Engineer: The target is a winged helix DNA-binding protein from Hyphomicrobiales.

Target sequence: MKASRAILRADDEAEPADAAAASHASPVTARAGMDRSARIRAMLREHTMRSRLFRGSGLVDPGWNMLLDLMLAHLEGRQLYLSSLCVAAGQPITNGKRRVAQLIADGLVQRETDRADRRRVLVSLTQSGLERLSTYLDQIDRDDTGRRQA

Starting binder: SSEYRKQRNDLLDEVFAEEFPPDITDEQMIERVLKKYGLDNATEEQVKKLLKYATAGSIIKFIELLLEILNQ

Predicted structure:
């Protein structure tokens, strides 16, 4: 509940009230950080749609969704618990934890005990995970800019 | 309802903090969790529901049922 209020406040401030009526780009530069978070949220929504429409066909990887959730948390300065990540992914308990363990073994994700509450496990991207995801997102942004200007 | 939600979230976090073998089955995981919390008196119907929720990915329902057993 508390995380939902913080997310809603950020989304409200990102609303481009003038975008449909105006054709000029000055506010776009100020929104660069919000554009990345908005892109990730769109990718998560697209993943949810694929999961619903193609469930059981092997076309849906919960690991990708987990990486996107972790990147979003990083960009928004939020901590993310292992439990919350698995609940959001909608995986059976054993499968969700197993998939996270694979991401840790691949060097993309790290875990640590929450110092404020030792009953909790925090998960985050490693420096390698951040760099790889940032490279991927930079390439997507470059491709989108090229298409619009071409 | 606020106090209940905190208890549920605390239990959720504790269950996920537990280290399980990588090839553990849902049935084995449920057995370990019930043993950890001293819930030897869980009924067969409750154990079947725990398994149903665990395999379906109904994590919140799984934890809510576990909390119910804890408080009975």
């Amino acid at each position: 509940m508390k995380a939902s209020r913080a997310i809603l406040r950020a989304d409200d401030e990102a609303e481009p009230a003038d975008a449909a009526a105006a054709s000029h780009a000055s506010p776009v530069t100020a929104r660069a950080g919000m554009d990345r978070s908005a892109r990730i949220r769109a990718m998560l929504r697209e993943h949810t749609m694929r999961s619903r429409l193609f469930r059981g066909s092997g076309l849906v990887d919960p690991g990708w969704n987990m990486l996107l959730d972790l990147m979003l948390a990083h960009l928004e300065g939020r901590q993310l618990y292992l439990s919350s990540l698995c609940v959001a992914a909608g995986q059976p308990i054993t499968n969700g934890k197993r998939r996270v363990a694979q991401l840790i073994a691949d060097g993309l994700v790290q875990r640590e005990t929450d110092r404020a509450d030792r009953r909790r496990v925090l998960v985050s991207l490693t420096q390698s995970g951040l760099e790889r995801l940032s490279t991927y997102l930079d390439q997507i942004d470059r491709d989108d800019t090229g298409r619009r200007q071409a | 309802s606020s106090e209940y939600r905190k208890q549920r979230n605390d239990l959720l976090d504790e269950v996920f903090a537990e280290e399980f073998p990588p090839d553990i089955t849902d049935e084995q995981m449920i057995e370990r969790v019930l043993k950890k919390y001293g819930l030897d008196n869980a009924t067969e119907e409750q154990v079947k529901k725990l398994l149903k929720y665990a395999t379906a990915g109904s994590i919140i329902k799984f934890i809510e049922l576990l909390l119910e057993i804890l408080n009975q």

Analyst: Every structure and binding outcome here is computed, not measured.

Engineer: What comes of phenylalanine in place of the binder's Leu12 and isoleucine in place of Asp26?

Analyst: Leu12 rests against the target's Ser83 and Val87, and Asp26 hydrogen-bonds to its Thr94. Predicted binding is far weaker than the starting design's, with no reliable pose. Isoleucine cannot make that hydrogen bond, and the ring may crowd Leu12's site.

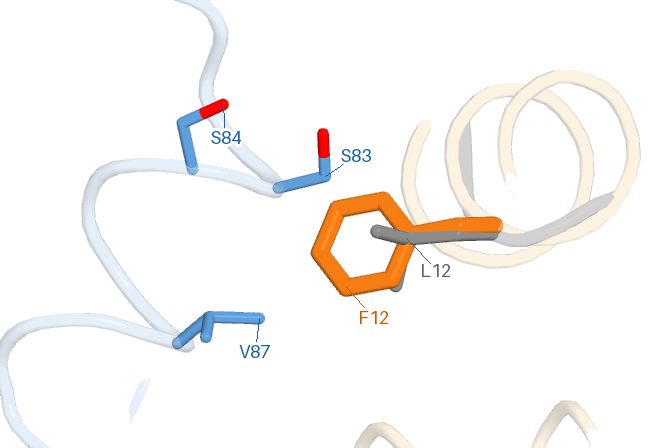
Phenylalanine in place of Leu12, overlaid on the earlier pose near Ser83 and Val87, with the old side chain gray, the new orange and target residues blue. These views use one predicted model apiece and draw its polar contacts as dashes; only those that persist from model to model count as bonds in the text.

Engineer: And asparagine in place of Asp13, glutamine in place of Glu14 and tryptophan in place of Val15?

Analyst: Asp13 bonds to the target's Ser83 and Arg120, Glu14 pairs with its Arg119, and Val15 grazes its Lys97. This mutant is a much poorer predicted binder and cannot be placed with confidence. Neutral amides forfeit the salt bridges, a plausible cause, though tryptophan's bulk may contribute.

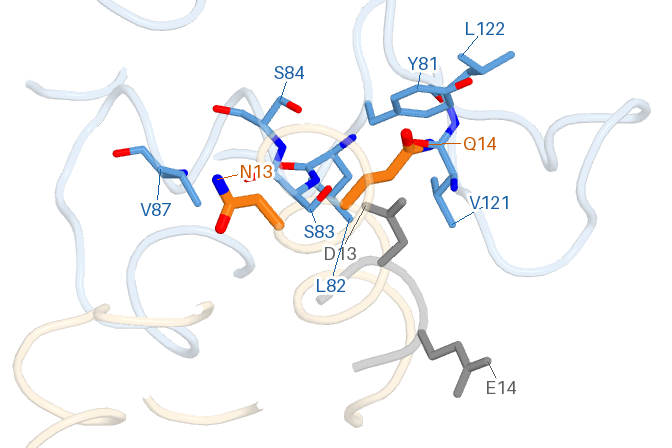
Asparagine and glutamine in place of Asp13 and Glu14, overlaid on the earlier pose near target Tyr81, Ser83 and Val121.

Engineer: How about glutamate in place of Arg5, lysine in place of Arg8 and alanine in place of Gly57?

Analyst: Neither arginine holds a lasting contact, and Gly57 only skims the target's Gly90, Gln91 and Pro92. The set is predicted to stabilize the complex and becomes the incumbent. Ala57 packs against Gln91 and Pro92, while the binder's Ile59 leaves target Cys86. The added methyl may fill a gap, but the other replacements could help without touching the target.

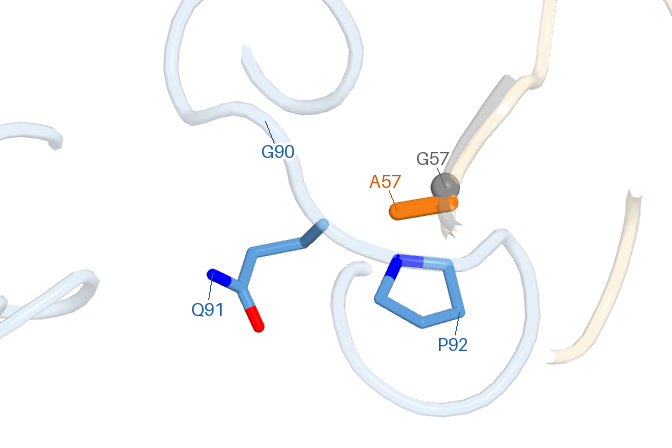
Alanine in place of Gly57, beside target Gly90, Gln91 and Pro92.

Engineer: What about tryptophan in place of Leu12 with valine in place of Glu14?

Analyst: Leu12 lies on the target's Ser83 and Val87, and Glu14 bridges to its Arg119. The pair is predicted to destabilize the complex severely, leaving no dependable pose. Valine has no charge for the arginine, and tryptophan may be too large.

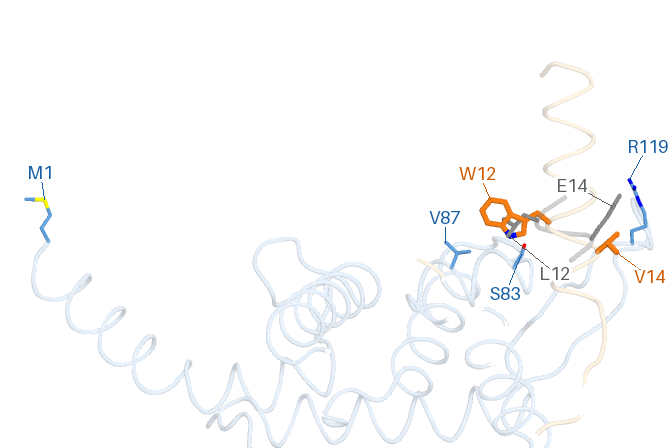
Tryptophan and valine in place of Leu12 and Glu14, with target Ser83, Val87 and Arg119.

Engineer: Suppose we take glutamate in place of Asp10, serine in place of Leu12 and aspartate in place of Glu14?

Analyst: Both acids pair with the target's Arg119, and Leu12 covers its Ser83 and Val87. Predicted binding is much weaker. The binder shifts, and Glu10 keeps a salt bridge, but Asp14 hardly reaches Arg119 and Ser12 only brushes Ser83. The charges are unchanged, so reach and packing probably matter too.

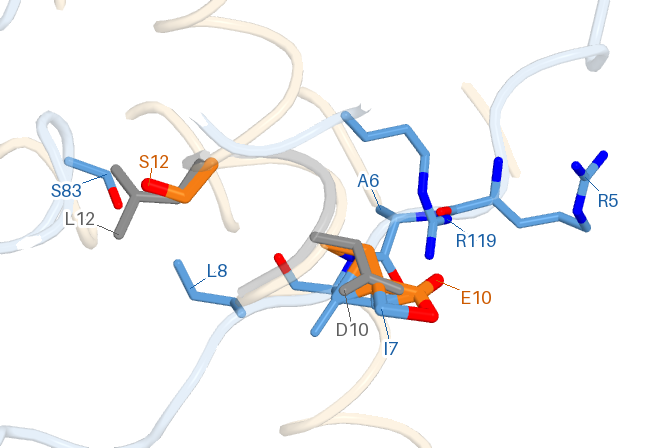
Glutamate and serine in place of Asp10 and Leu12, with the old binder overlaid on the new pose near target Ser83 and Arg119.

Engineer: And glutamine in place of Leu12, asparagine in place of Glu14 and tyrosine in place of Phe62?

Analyst: The originals meet the target at Ser83 and Val87, at Arg119, and at Ile93, respectively. The result is a far poorer predicted binder with no settled pose. Losing a salt bridge while making hydrophobic contacts more polar could explain it.

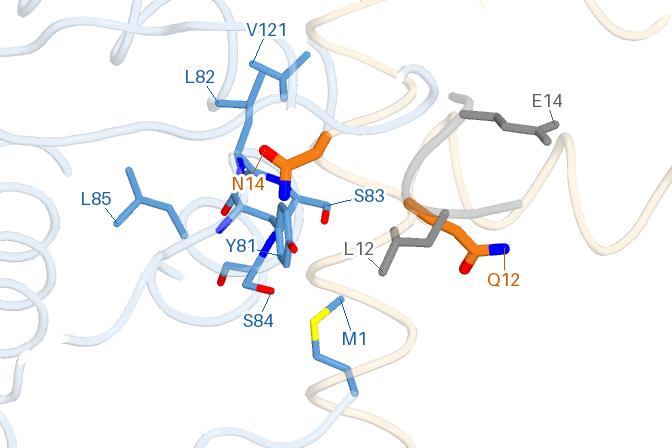
Glutamine and asparagine in place of Leu12 and Glu14, overlaid on the earlier pose near target Tyr81, Ser83 and Val121.

Engineer: What happens with isoleucine in place of Asn9, methionine in place of Phe16 and arginine in place of Ile60?

Analyst: Asn9 has no regular partner. Phe16 sits among the target's Ser83, Cys86, Ile93 and Lys97, and Ile60 leans on its Val87. Predicted binding is essentially unchanged, so the incumbent stays. The pose shifts and neither Ile9 nor Arg60 engages, but Met16 keeps phenylalanine's partners, suggesting a flexible hydrophobic chain can serve there.

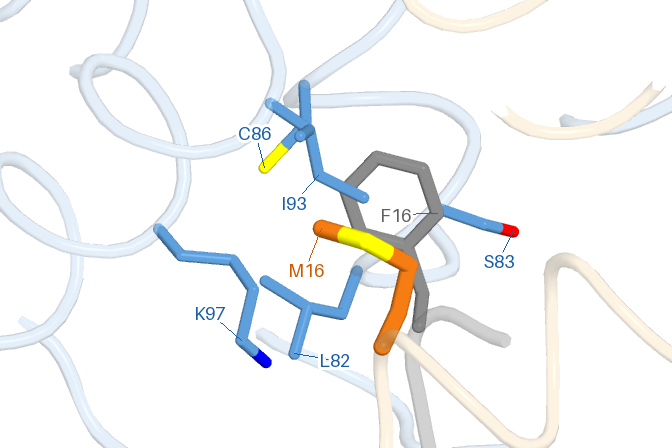
Methionine in place of Phe16, among target Leu82, Ser83, Cys86, Ile93 and Lys97.

Engineer: How does arginine in place of Glu18 fare, with histidine in place of Phe62?

Analyst: Glu18 has a backbone hydrogen bond with the target's Lys97, and Phe62 presses on its Ile93. Predicted binding weakens sharply, and no convincing pose emerges. Arginine may be repelled by this basic patch, while histidine, like tyrosine, offers Ile93 a more polar ring.

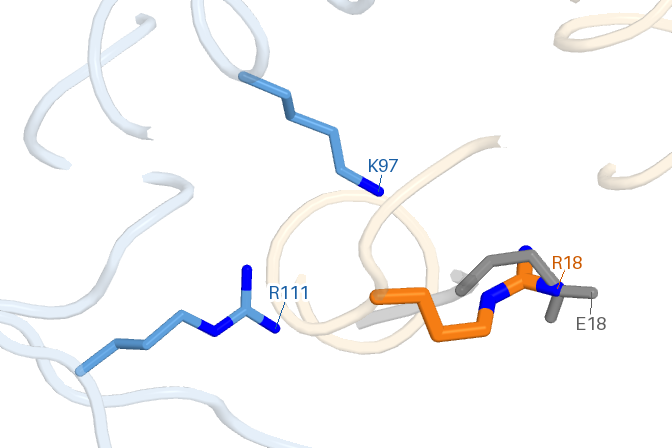
Arginine in place of Glu18, overlaid on the earlier pose near target Lys97 and Arg111.

Engineer: What about leucine in place of each of Phe20, Pro22 and Ala57?

Analyst: Phe20 lies against the target's Lys97, Pro22 makes a backbone hydrogen bond with its Arg98, and Ala57 meets its Gln91 and Pro92. These replacements are predicted to destabilize the complex greatly. Yet those contacts survive, with Leu22 adding target Ala101 and Leu57 adding Gly90. The contacts don't explain the loss, though removing proline might loosen the loop.

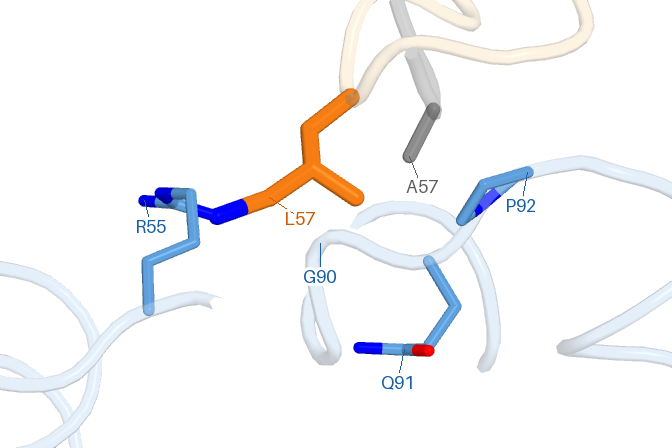
Leucine in place of Ala57, near target Arg55, Gly90, Gln91 and Pro92.

Engineer: And leucine in place of Phe20, histidine in place of Met29 and threonine in place of Ala57?

Analyst: Met29 covers the target's Ile93 and Thr94, Phe20 its Lys97, and Ala57 its Gln91 and Pro92. This is a much poorer predicted binder. Leu20 holds its contact and His29 adds Lys97, but Thr57 scarcely meets the target and the backbone hydrogen bonds rearrange. Histidine may suit Ile93 poorly, although Leu20, shared with the previous mutant, is also suspect.

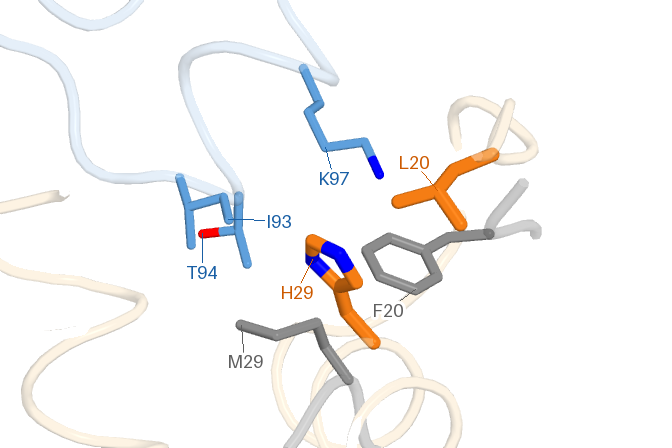
Histidine and leucine in place of Met29 and Phe20, by target Ile93, Thr94 and Lys97.

Engineer: What does arginine in place of Gln7 do, with threonine in place of Ile59?

Analyst: Gln7 has no consistent target contact, while Ile59 rests on the target's Val87 and Ile93. Predicted binding is stronger, and this mutant becomes the incumbent, keeping the earlier Glu5, Lys8 and Ala57. Thr59, branched like isoleucine but smaller, retains both partners, Arg7 stays unengaged, and the binder's Ile60 leaves Val87. Neither replacement gains a contact that explains the improvement.

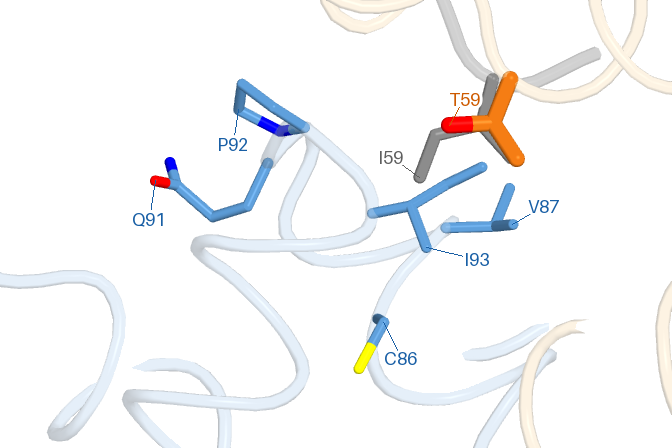
Threonine in place of Ile59, near target Cys86, Val87 and Ile93.

Engineer: How about arginine in place of Glu14, alanine in place of Glu19 and arginine in place of Ile24?

Analyst: The glutamates pair with the target's Arg119 and Arg111, respectively. Ile24 touches its Thr94 and has a backbone bond with its Arg98. The mutant is predicted to destabilize the complex heavily, and its placement is uncertain. Removing acids and adding arginines probably turns attraction into repulsion.

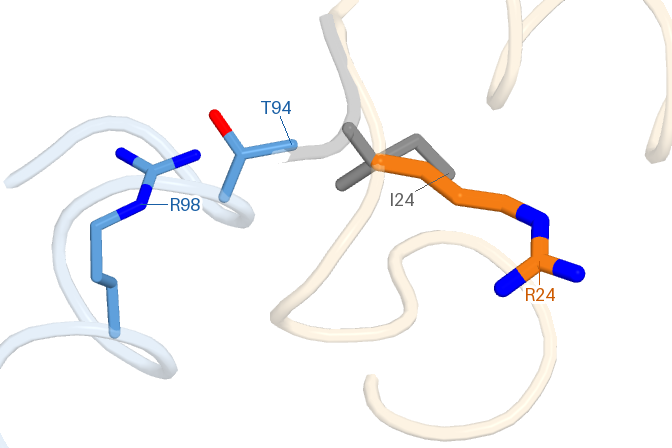
Arginine in place of Ile24, overlaid on the earlier pose near target Thr94 and Arg98.

Engineer: And glutamine in place of Asn9, tryptophan in place of Glu14 and phenylalanine in place of Ala54?

Analyst: Asn9 now lies against the target's Arg9, Glu14 bridges to its Arg119, and Ala54 skims its Pro92. Predicted binding is far weaker. Gln9 merely brushes target Ser83, Trp14 contacts Arg119 and hydrogen-bonds to Asp117, and Phe54 reaches Ile93 and Thr94. But Arg119 loses its salt bridges to binder positions 10 and 14, which the added packing apparently cannot offset.

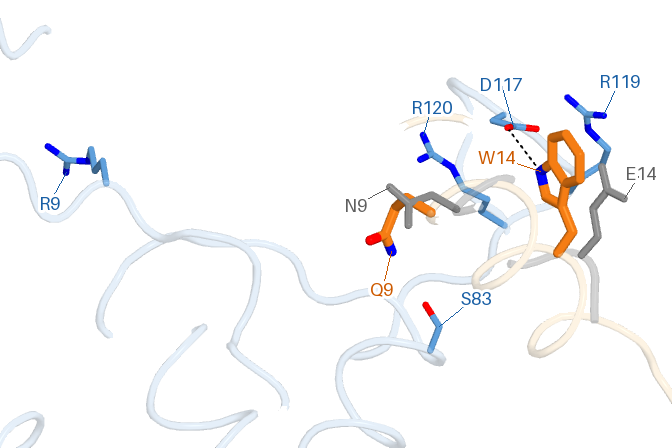
Tryptophan and glutamine in place of Glu14 and Asn9, near target Arg9, Asp117 and Arg119.

Engineer: What about aspartate in place of Glu19 and lysine in place of Leu70?

Analyst: Glu19 forms a salt bridge with the target's Arg111, and Leu70 is outside the interface. The pair makes a far poorer predicted binder. Asp19 loses that bridge and only grazes target Lys97, and the binder's Asp13 loses a bridge to target Arg9. Aspartate is probably too short, though Lys70, still without a target contact, could disturb the fold.

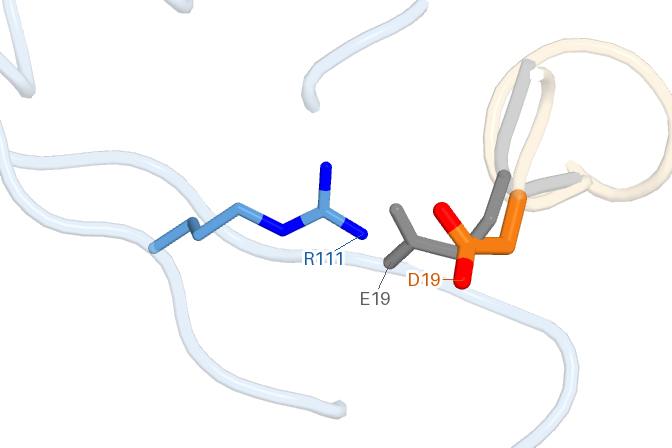
Aspartate in place of Glu19, with target Arg111.

Engineer: Suppose we use tyrosine in place of both Lys6 and Leu12, and serine in place of Ala57?

Analyst: Lys6 sits near the target's like-charged Arg119, Leu12 on its Ser83, and Ala57 on its Gln91 and Pro92. Predicted binding drops steeply. Tyr6 barely meets the target and Ser57 loses alanine's packing, while Tyr12 spreads over target Ala6, Leu8, Ser83 and Val87 and hydrogen-bonds to Ser83's backbone. The pose shifts, so those additions may cost the fit elsewhere.

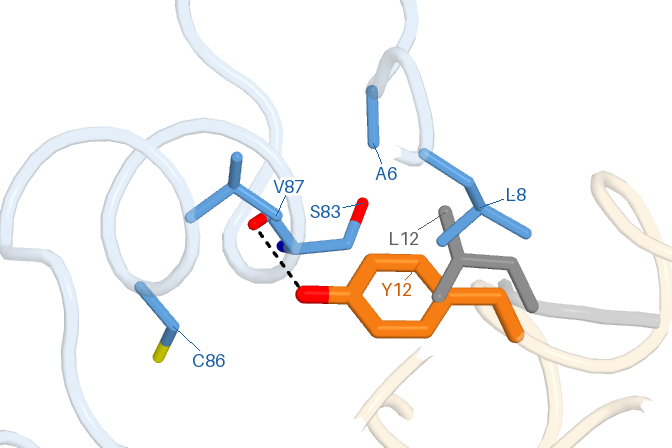
Tyrosine in place of Leu12, among target Ala6, Leu8, Ser83 and Val87.

Engineer: And glutamate in place of Thr55 with lysine in place of Glu64?

Analyst: Thr55 just brushes the target's Pro92, and Glu64 has no steady partner. Predicted binding is weaker, though the drop is moderate. Glu55 still only brushes Pro92, Lys64 stays unengaged, and the binder's Ile60 regains target Val87, so the contacts give no clear reason.

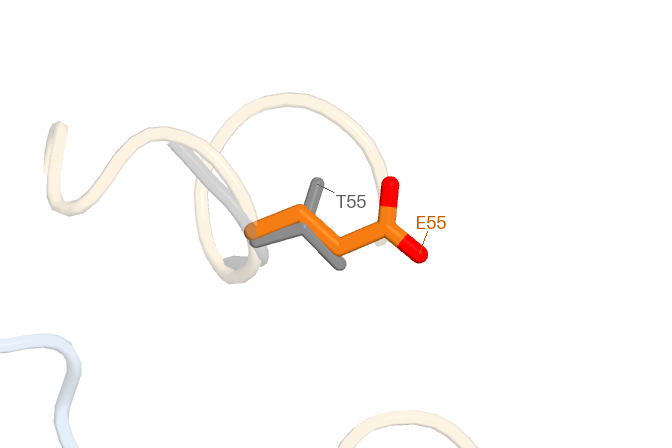
Glutamate in place of Thr55, with no target residue close enough to draw.

Engineer: Which design comes out best overall?

Analyst: The incumbent carrying Glu5, Arg7, Lys8, Ala57 and Thr59. It is a far better predicted binder than the starting design, and its interface is modelled with confidence.

Final binder: SSEYEKRKNDLLDEVFAEEFPPDITDEQMIERVLKKYGLDNATEEQVKKLLKYATAASTIKFIELLLEILNQ

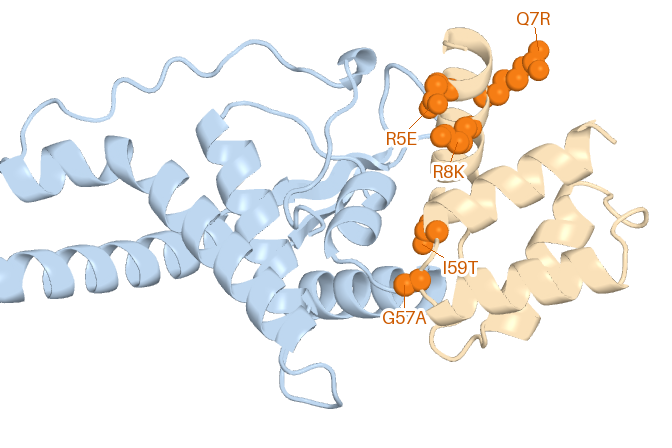
The whole final complex, with the target pale blue, the binder pale orange and side chains that differ from the start as orange spheres.

Engineer: So what does this target want from a binder?

Analyst: The predictions favor acids facing its arginines: binder Asp10 and Glu14 at Arg119, Asp13 at Arg9 and Arg120, and Glu19 at Arg111. Positions 14 and 19 seem to need glutamate's length as well as its charge.

They also favor well-fitted hydrophobic packing: binder Leu12 on target Ser83, phenylalanine or perhaps methionine at 16 between Ser83 and Lys97, Phe20 on Lys97, and Met29 and Phe62 on Ile93. Small Ala57 suits the target's Gln91 and Pro92, and Thr59 suffices against its Val87 and Ile93. The binder's loop holds target Lys97 and Arg98 through backbone hydrogen bonds.

They disfavor removing or shortening those acids, adding arginine near the basic patches, aromatic or polar residues at 12, more polar rings at 62, and anything larger than alanine at 57. Every mutant combines replacements, so these preferences are inferences, best supported at positions 12 and 14.